# Side-chain preferences of a minibinder against a bacterial thioredoxin

A loop phenylalanine is the most distinctive residue of this site on thioredoxin from a Spirochaetaceae bacterium. It lies beside an aspartate, near a short helix and several arginines. The binder is a 67-residue helical protein. Nothing here is measured: all structures and effects on binding are predictions.

Target sequence: MTSVQSVQDMENVVLSNTWVCIFFTRSNCAASAADLPRVRRMLNKFSDMVGCIFNIDDEPAAAGRYLVFDTPAVIVYFNGKPVIRQTGGVTPNEIYNALQQMHQQQDLS

Starting binder: MPEEDRQLAEEFLVHITEWAKNRDMTKKAKAKAILAKLQEKYTVNELQDAMGIILPEVTERAARENN

Predicted starting complex, target first:
């Protein structure tokens, strides 16, 4: 997973890659520190996934840009469009199941 | 987006950014009230897309005013 420090850079990543997962965090957020390794392990199961870490304290305007008011949060993009959104807590197993289903549907299409 | 809804979105961005900088809970509450009003007409995805367009404009305007 790669750290991204600005909204502009994050938009470029989302638009340049087929699958992007953004893990939103803030400094001194214990829940974010606990959930990041779980999300990283889950994303490693998808070879086509670009995983990013965005600390909102690096650019506070990201809170409004992505409508994220509690961390940890996850937004997954497919072809530049948001397809999974969890805020105020993350459940890596639910994200995994959703991504698995979307990848199977993509293969059958 | 109608002009009055866009002005609300700009106000939202100002308040929530100030909260994110300063942890000012009054600003968070103001921003969340505006967001709730916008969500009567728009989905989260529509608002997220709109914020991607509006945020650069708000940022540029603020930079000019500080110079």
């Amino acid at each position: 997973m790669t750290s991204v420090q600005s909204v502009q850079d994050m938009e470029n990543v989302v638009l340049s890659n087929t699958w992007v997962c953004i893990f939103f965090t803030r400094s001194n957020c214990a829940a974010s520190a606990a959930d990041l390794p779980r999300v990283r392990r889950m994303l490693n199961k998808f070879s086509d996934m670009v995983g990013c870490i965005f600390n909102i304290d690096d650019e506070p305007a990201a809170a409004g840009r992505y409508l994220v008011f509690d961390t940890p949060a996850v937004i997954v993009y497919f072809n530049g469009k948001p397809v999974i959104r969890q805020t105020g807590g993350v459940t890596p197993n639910e994200i995994y199941n959703a991504l698995q289903q979307m990848h199977q549907q993509q293969d059958l299409s | 987006m109608p002009e009055e809804d866009r002005q609300l979105a700009e106000e939202f961005l100002v308040h929530i950014t100030e909260w994110a900088k300063n942890r000012d809970m009054t600003k968070k509450a103001k921003a969340k009230a505006i967001l709730a009003k916008l969500q009567e007409k728009y989905t989260v995805n529509e608002l997220q897309d709109a914020m991607g367009i509006i945020l650069p404009e708000v940022t540029e305007r603020a930079a000019r005013e500080n110079n």

Binder helices 1 and 2 flank the target's F69, helix 1 continues across target P60 to G64, and helix 3 faces target R65, Y77 and R85. Each step alters the working design, the best binder so far.

## 1. R23Q

Following R23Q, the complex shows essentially unchanged predicted binding. In a binder loop, R23 forms a salt bridge with target D57 but also sits near target R26. Glutamine gives up both attraction and repulsion, which may cancel. The change is not kept.

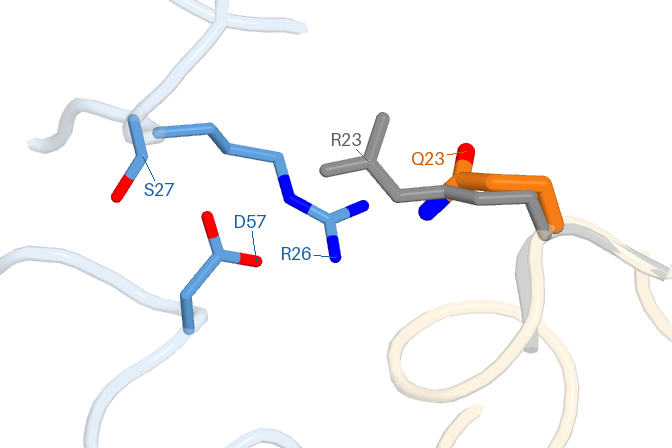
R23Q near target R26, S27 and D57, with the old side chain gray, the new one orange and target residues blue. Dashes in these pictures mark polar contacts in a single prediction; some don't hold up in repeat predictions, and the text doesn't count them.

## 2. T17I/K21T/L47K

With T17I/K21T/L47K, predicted binding goes down. On helix 1, I17 retains target A61 but loses P60, which T21 still contacts. Binder I16 also leaves target A63, while position 47 on helix 3 remains peripheral. A looser fit along the target helix is plausible, though no single change can be blamed.

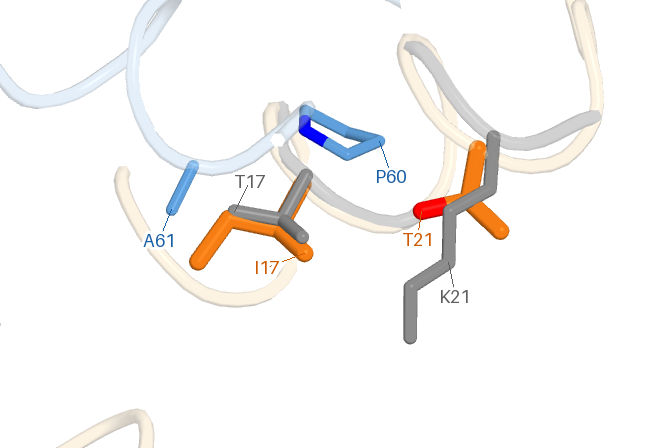
T17I and K21T beside target P60 and A61.

## 3. Q48R

Q48R is a predicted loss for binding. On helix 3, glutamine hydrogen-bonds to target Y77. Arginine keeps the backbone hydrogen bond to target R65, but forfeits the Y77 bond and approaches target R85, suggesting that positive charge is unwelcome here.

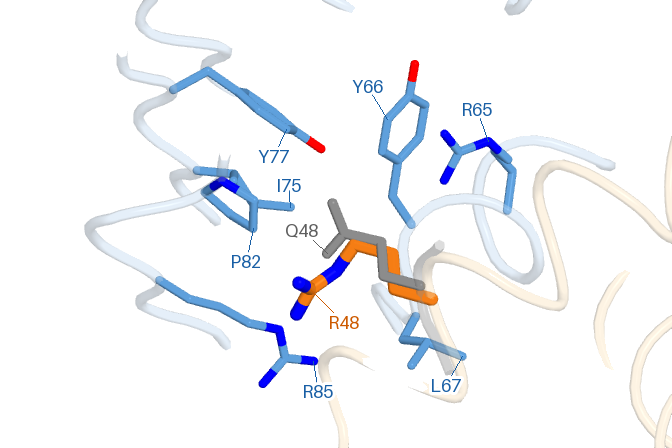
Q48R among target R65, Y66, Y77 and R85.

## 4. A20V/R23Q/V44D

The A20V/R23Q/V44D variant seems, in the model, to bind less strongly than the working design. V20 on helix 1 reaches target I56, and Q23 again lacks the salt bridge. On helix 3, valine rests against target R85, whereas D44 only grazes it despite their opposite charges.

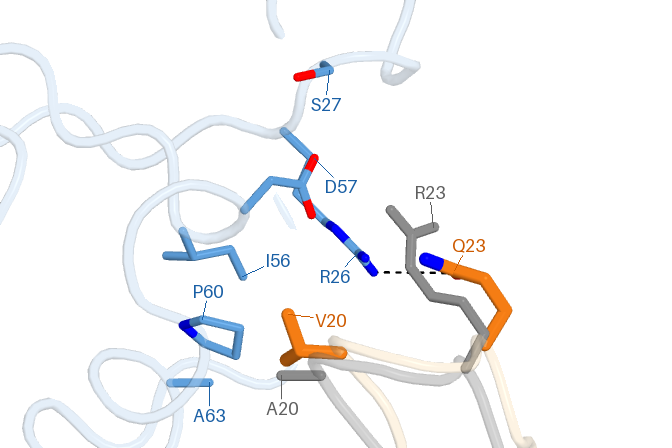
A20V and R23Q near target R26, I56, D57 and P60.

## 5. A20V

Following A20V alone, predicted binding is about the same. Valine preserves the backbone hydrogen bond to target R26 and the P60 contact, and adds I56 without evident benefit. Since R23Q is also neutral, the previous loss may stem from V44D or from the combination. Alanine stays.

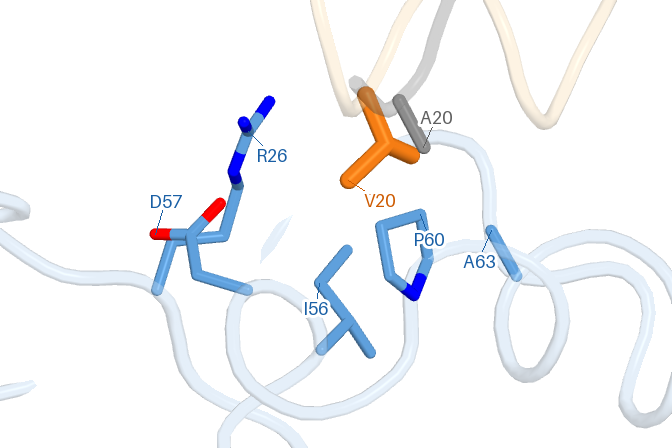
A20V beside target R26, I56 and P60.

## 6. F12K/R23E/L55Q

If F12K/R23E/L55Q is introduced, predicted binding falls sharply, and the binder can no longer be placed reliably. Previously, F12 on helix 1 covers target G64, L67 and F69, while L55 on helix 3 meets target V7, A61 and R65. Making both polar probably strips away important hydrophobic contact, although the charge reversal at binder position 23 may contribute.

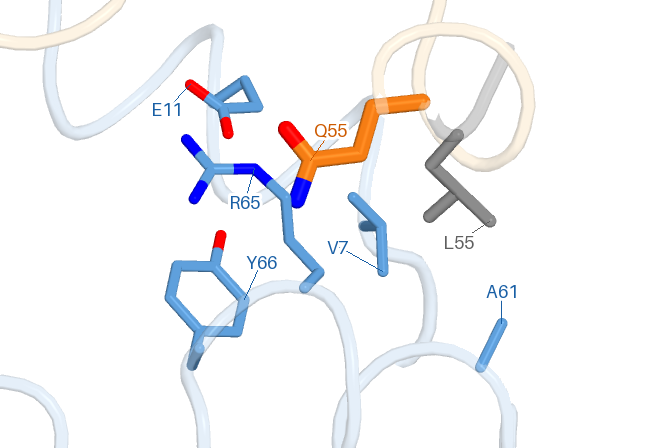
L55Q, laid onto the earlier design's pose, near target V7, A61 and R65.

## 7. M51R

M51R is a large predicted loss. Methionine on helix 3 lies against target R65, which arginine scarcely reaches. Binder F12, T17 and K28 also lose interactions. A positive side chain probably cannot replace a nonpolar one alongside the target's arginine, and the disturbance appears to spread.

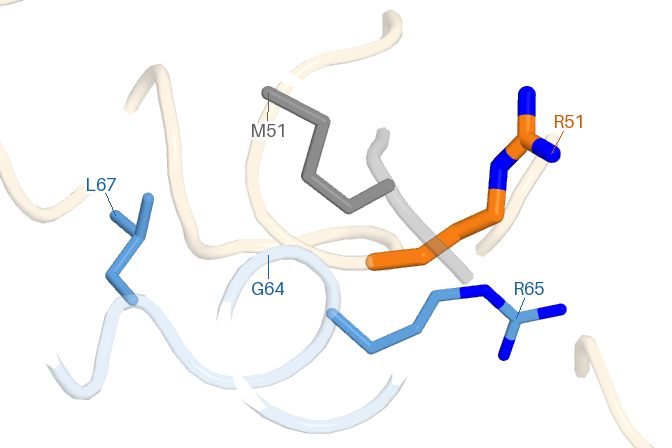
M51R beside target G64, R65 and L67.

## 8. R23V/L35F/L47I

It seems from the prediction that R23V/L35F/L47I binds less strongly than the working design. F35 on helix 2 and I47 on helix 3 both gain contact with target L67, while V23 disengages from the target. The added hydrophobic contacts do not explain the decline.

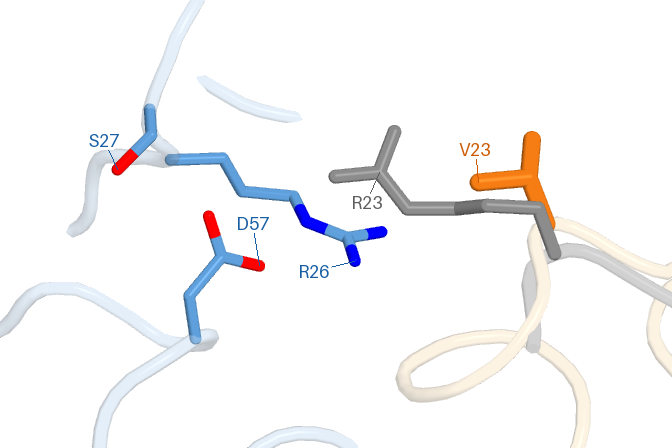
R23V near target R26, S27 and D57.

## 9. I16F/W19Y/Q48I

Following I16F/W19Y/Q48I, the modelled complex shows impaired binding. On helix 1, F16 extends to target G64 and V68, while Y19 only brushes F69 and D70. Isoleucine at binder position 48 cannot hydrogen-bond to target Y77 and exchanges Y66 for L67. That missing bond may matter, but the three effects cannot be separated.

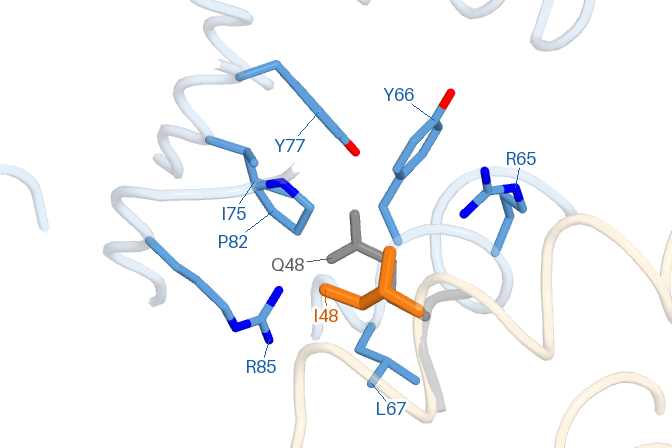
Q48I among target R65, Y66, L67 and Y77.

## 10. R23W/Q48Y/L55S

With R23W/Q48Y/L55S, expected binding drops. Binder Y48 keeps a hydrogen bond to target Y77 and reaches P82. W23 leans on target R26 but cannot form a salt bridge, and the small S55 loses target V7 and A61. These losses may outweigh the broader contact at position 48. The starting sequence remains the working design.

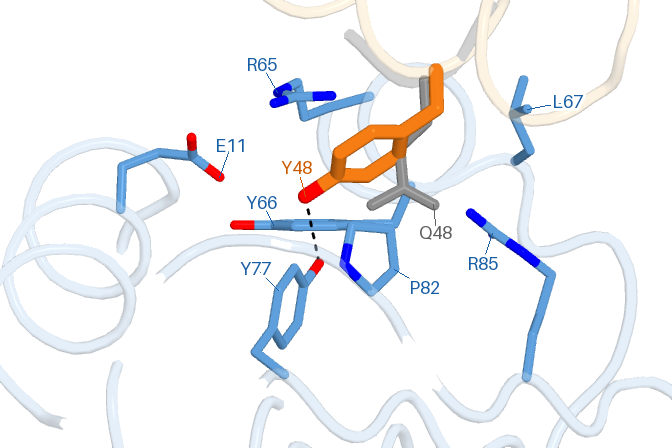
Q48Y among target R65, Y66, Y77 and P82.

## 11. W19Y

W19Y is a predicted gain for binding. Like tryptophan, tyrosine sets a ring against target F69, and it adds a hydrogen bond to target D70. Binder A31 joins the contact with F69, R23 switches its salt bridge from target D57 to D70, and K28 loses its bond to the F69 backbone. Tyrosine appears better suited to this partly aromatic, partly acidic loop, a benefit not apparent with the accompanying changes of step 9. It enters the working design.

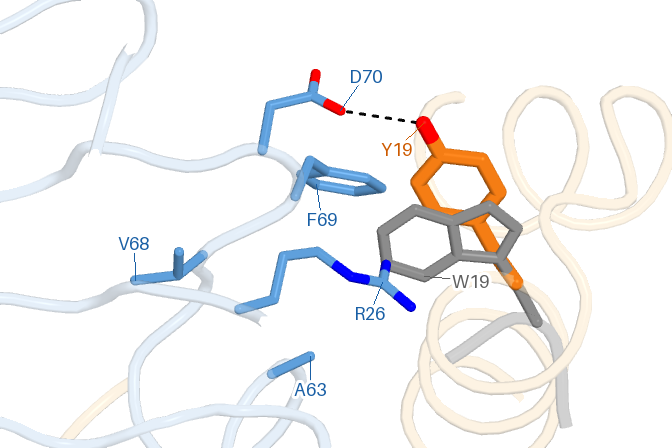
W19Y beside target F69 and D70.

## 12. Y19A

The Y19A variant appears in the model to bind less strongly than the working design. Alanine reaches neither target F69 nor D70, and binder A31 also loses F69. This supports a role for a large side chain here, and Y19 is retained.

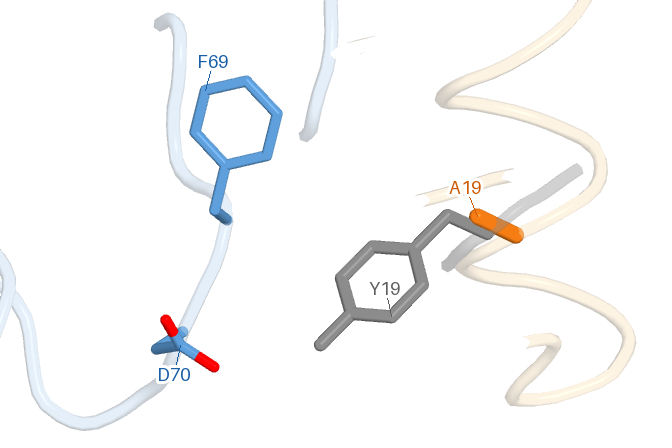
Y19A beside target F69 and D70.

## 13. A20V

Following A20V, now beside Y19, predicted binding is again roughly unchanged. Valine reaches target I56, but binder Y19 loses its F69 contact and D70 hydrogen bond. Either these effects offset each other or the tyrosine's benefit rests on more than those interactions. The change is left out.

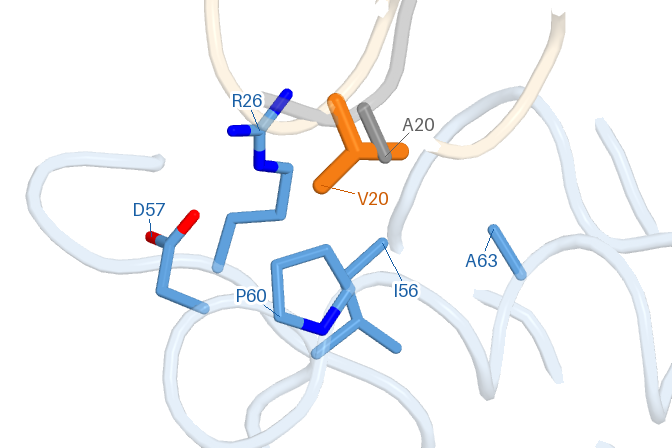
A20V near target R26, I56 and P60.

## 14. V58M

If V58M is made, predicted binding goes up. Neither side chain at this helix 3 position keeps a consistent hold on the target, so contacts offer no explanation. Methionine favors helices more than valine does and might act through the binder's fold. It is carried forward.

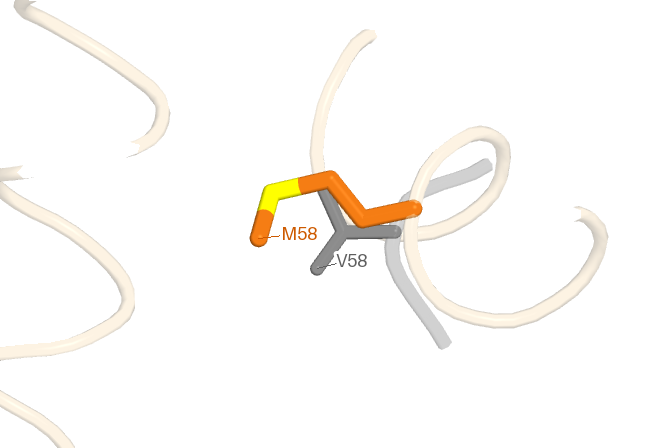
V58M, with no target residue close enough to be drawn.

## 15. E11R/Q48E/E60K

E11R/Q48E/E60K is a computed gain for binding. In the working design, Q48 hydrogen-bonds to target Y77 and R85. Glutamate keeps the Y77 bond and forms salt bridges with target R65 and R85. Binder positions 11, on helix 1, and 60, on helix 3, make no lasting target contact before or after. Charge pairing is the likeliest explanation, although Q48E is not isolated. All three changes are adopted.

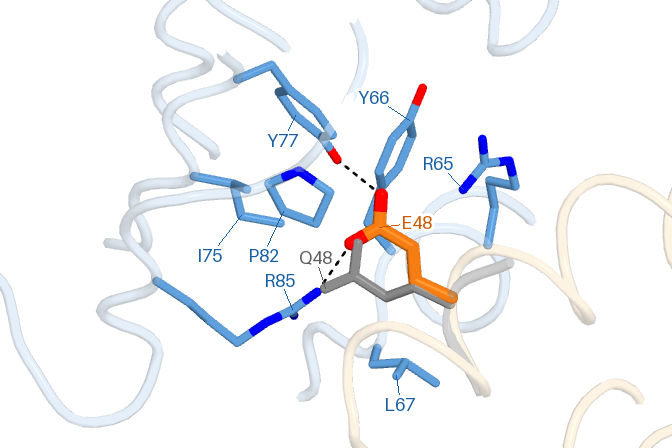
Q48E among target R65, Y66, Y77 and R85.

## 16. E48K

It seems that E48K, as modelled, binds less strongly than the working design. Lysine loses the salt bridges and the hydrogen bond to target Y77, and brings positive charge near target R85. This echoes Q48R and supports a preference for an acidic hydrogen-bond acceptor. E48 stays.

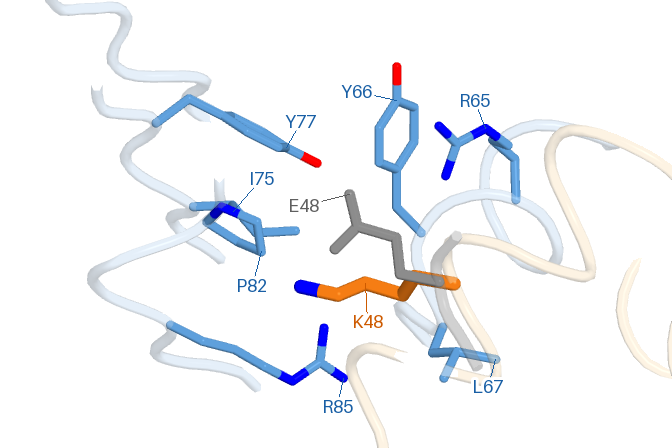
E48K among target R65, Y66, Y77 and R85.

## What the predictions favor

The best design carries E11R/W19Y/Q48E/V58M/E60K. It is predicted to bind far better than the starting sequence, with a confidently modelled interface.

Final binder: MPEEDRQLAERFLVHITEYAKNRDMTKKAKAKAILAKLQEKYTVNELEDAMGIILPEMTKRAARENN

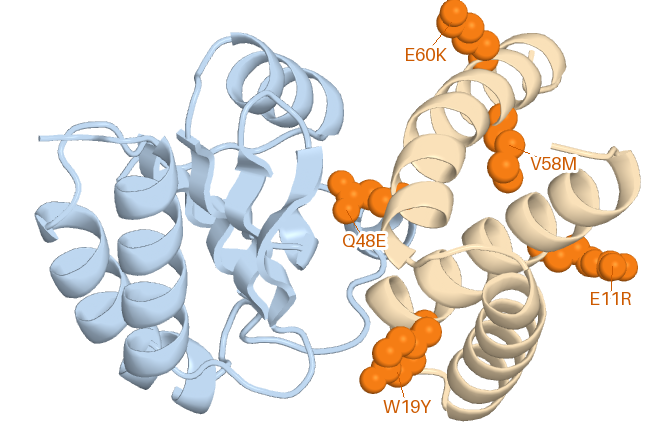
The final complex, with the target pale blue, the binder pale orange and side chains that differ from the start as orange spheres.

The predictions favor a largely hydrophobic enclosure for target F69, built around binder F12, I16, Y19, A31 and L35. Position 19 does best with tyrosine, which can also hydrogen-bond to target D70. On helix 3, they favor glutamate at 48, facing target R65, Y77 and R85, and methionine at 51, against R65 and L67. Methionine at 58 helps without direct contact, while position 20 tolerates alanine or valine and position 23 arginine or glutamine.

Positive charge at 48 or 51 and truncation of 19 to alanine are to be avoided. Polar replacements for F12, V44 and L55 also look unfavorable, although that evidence comes only from combined changes.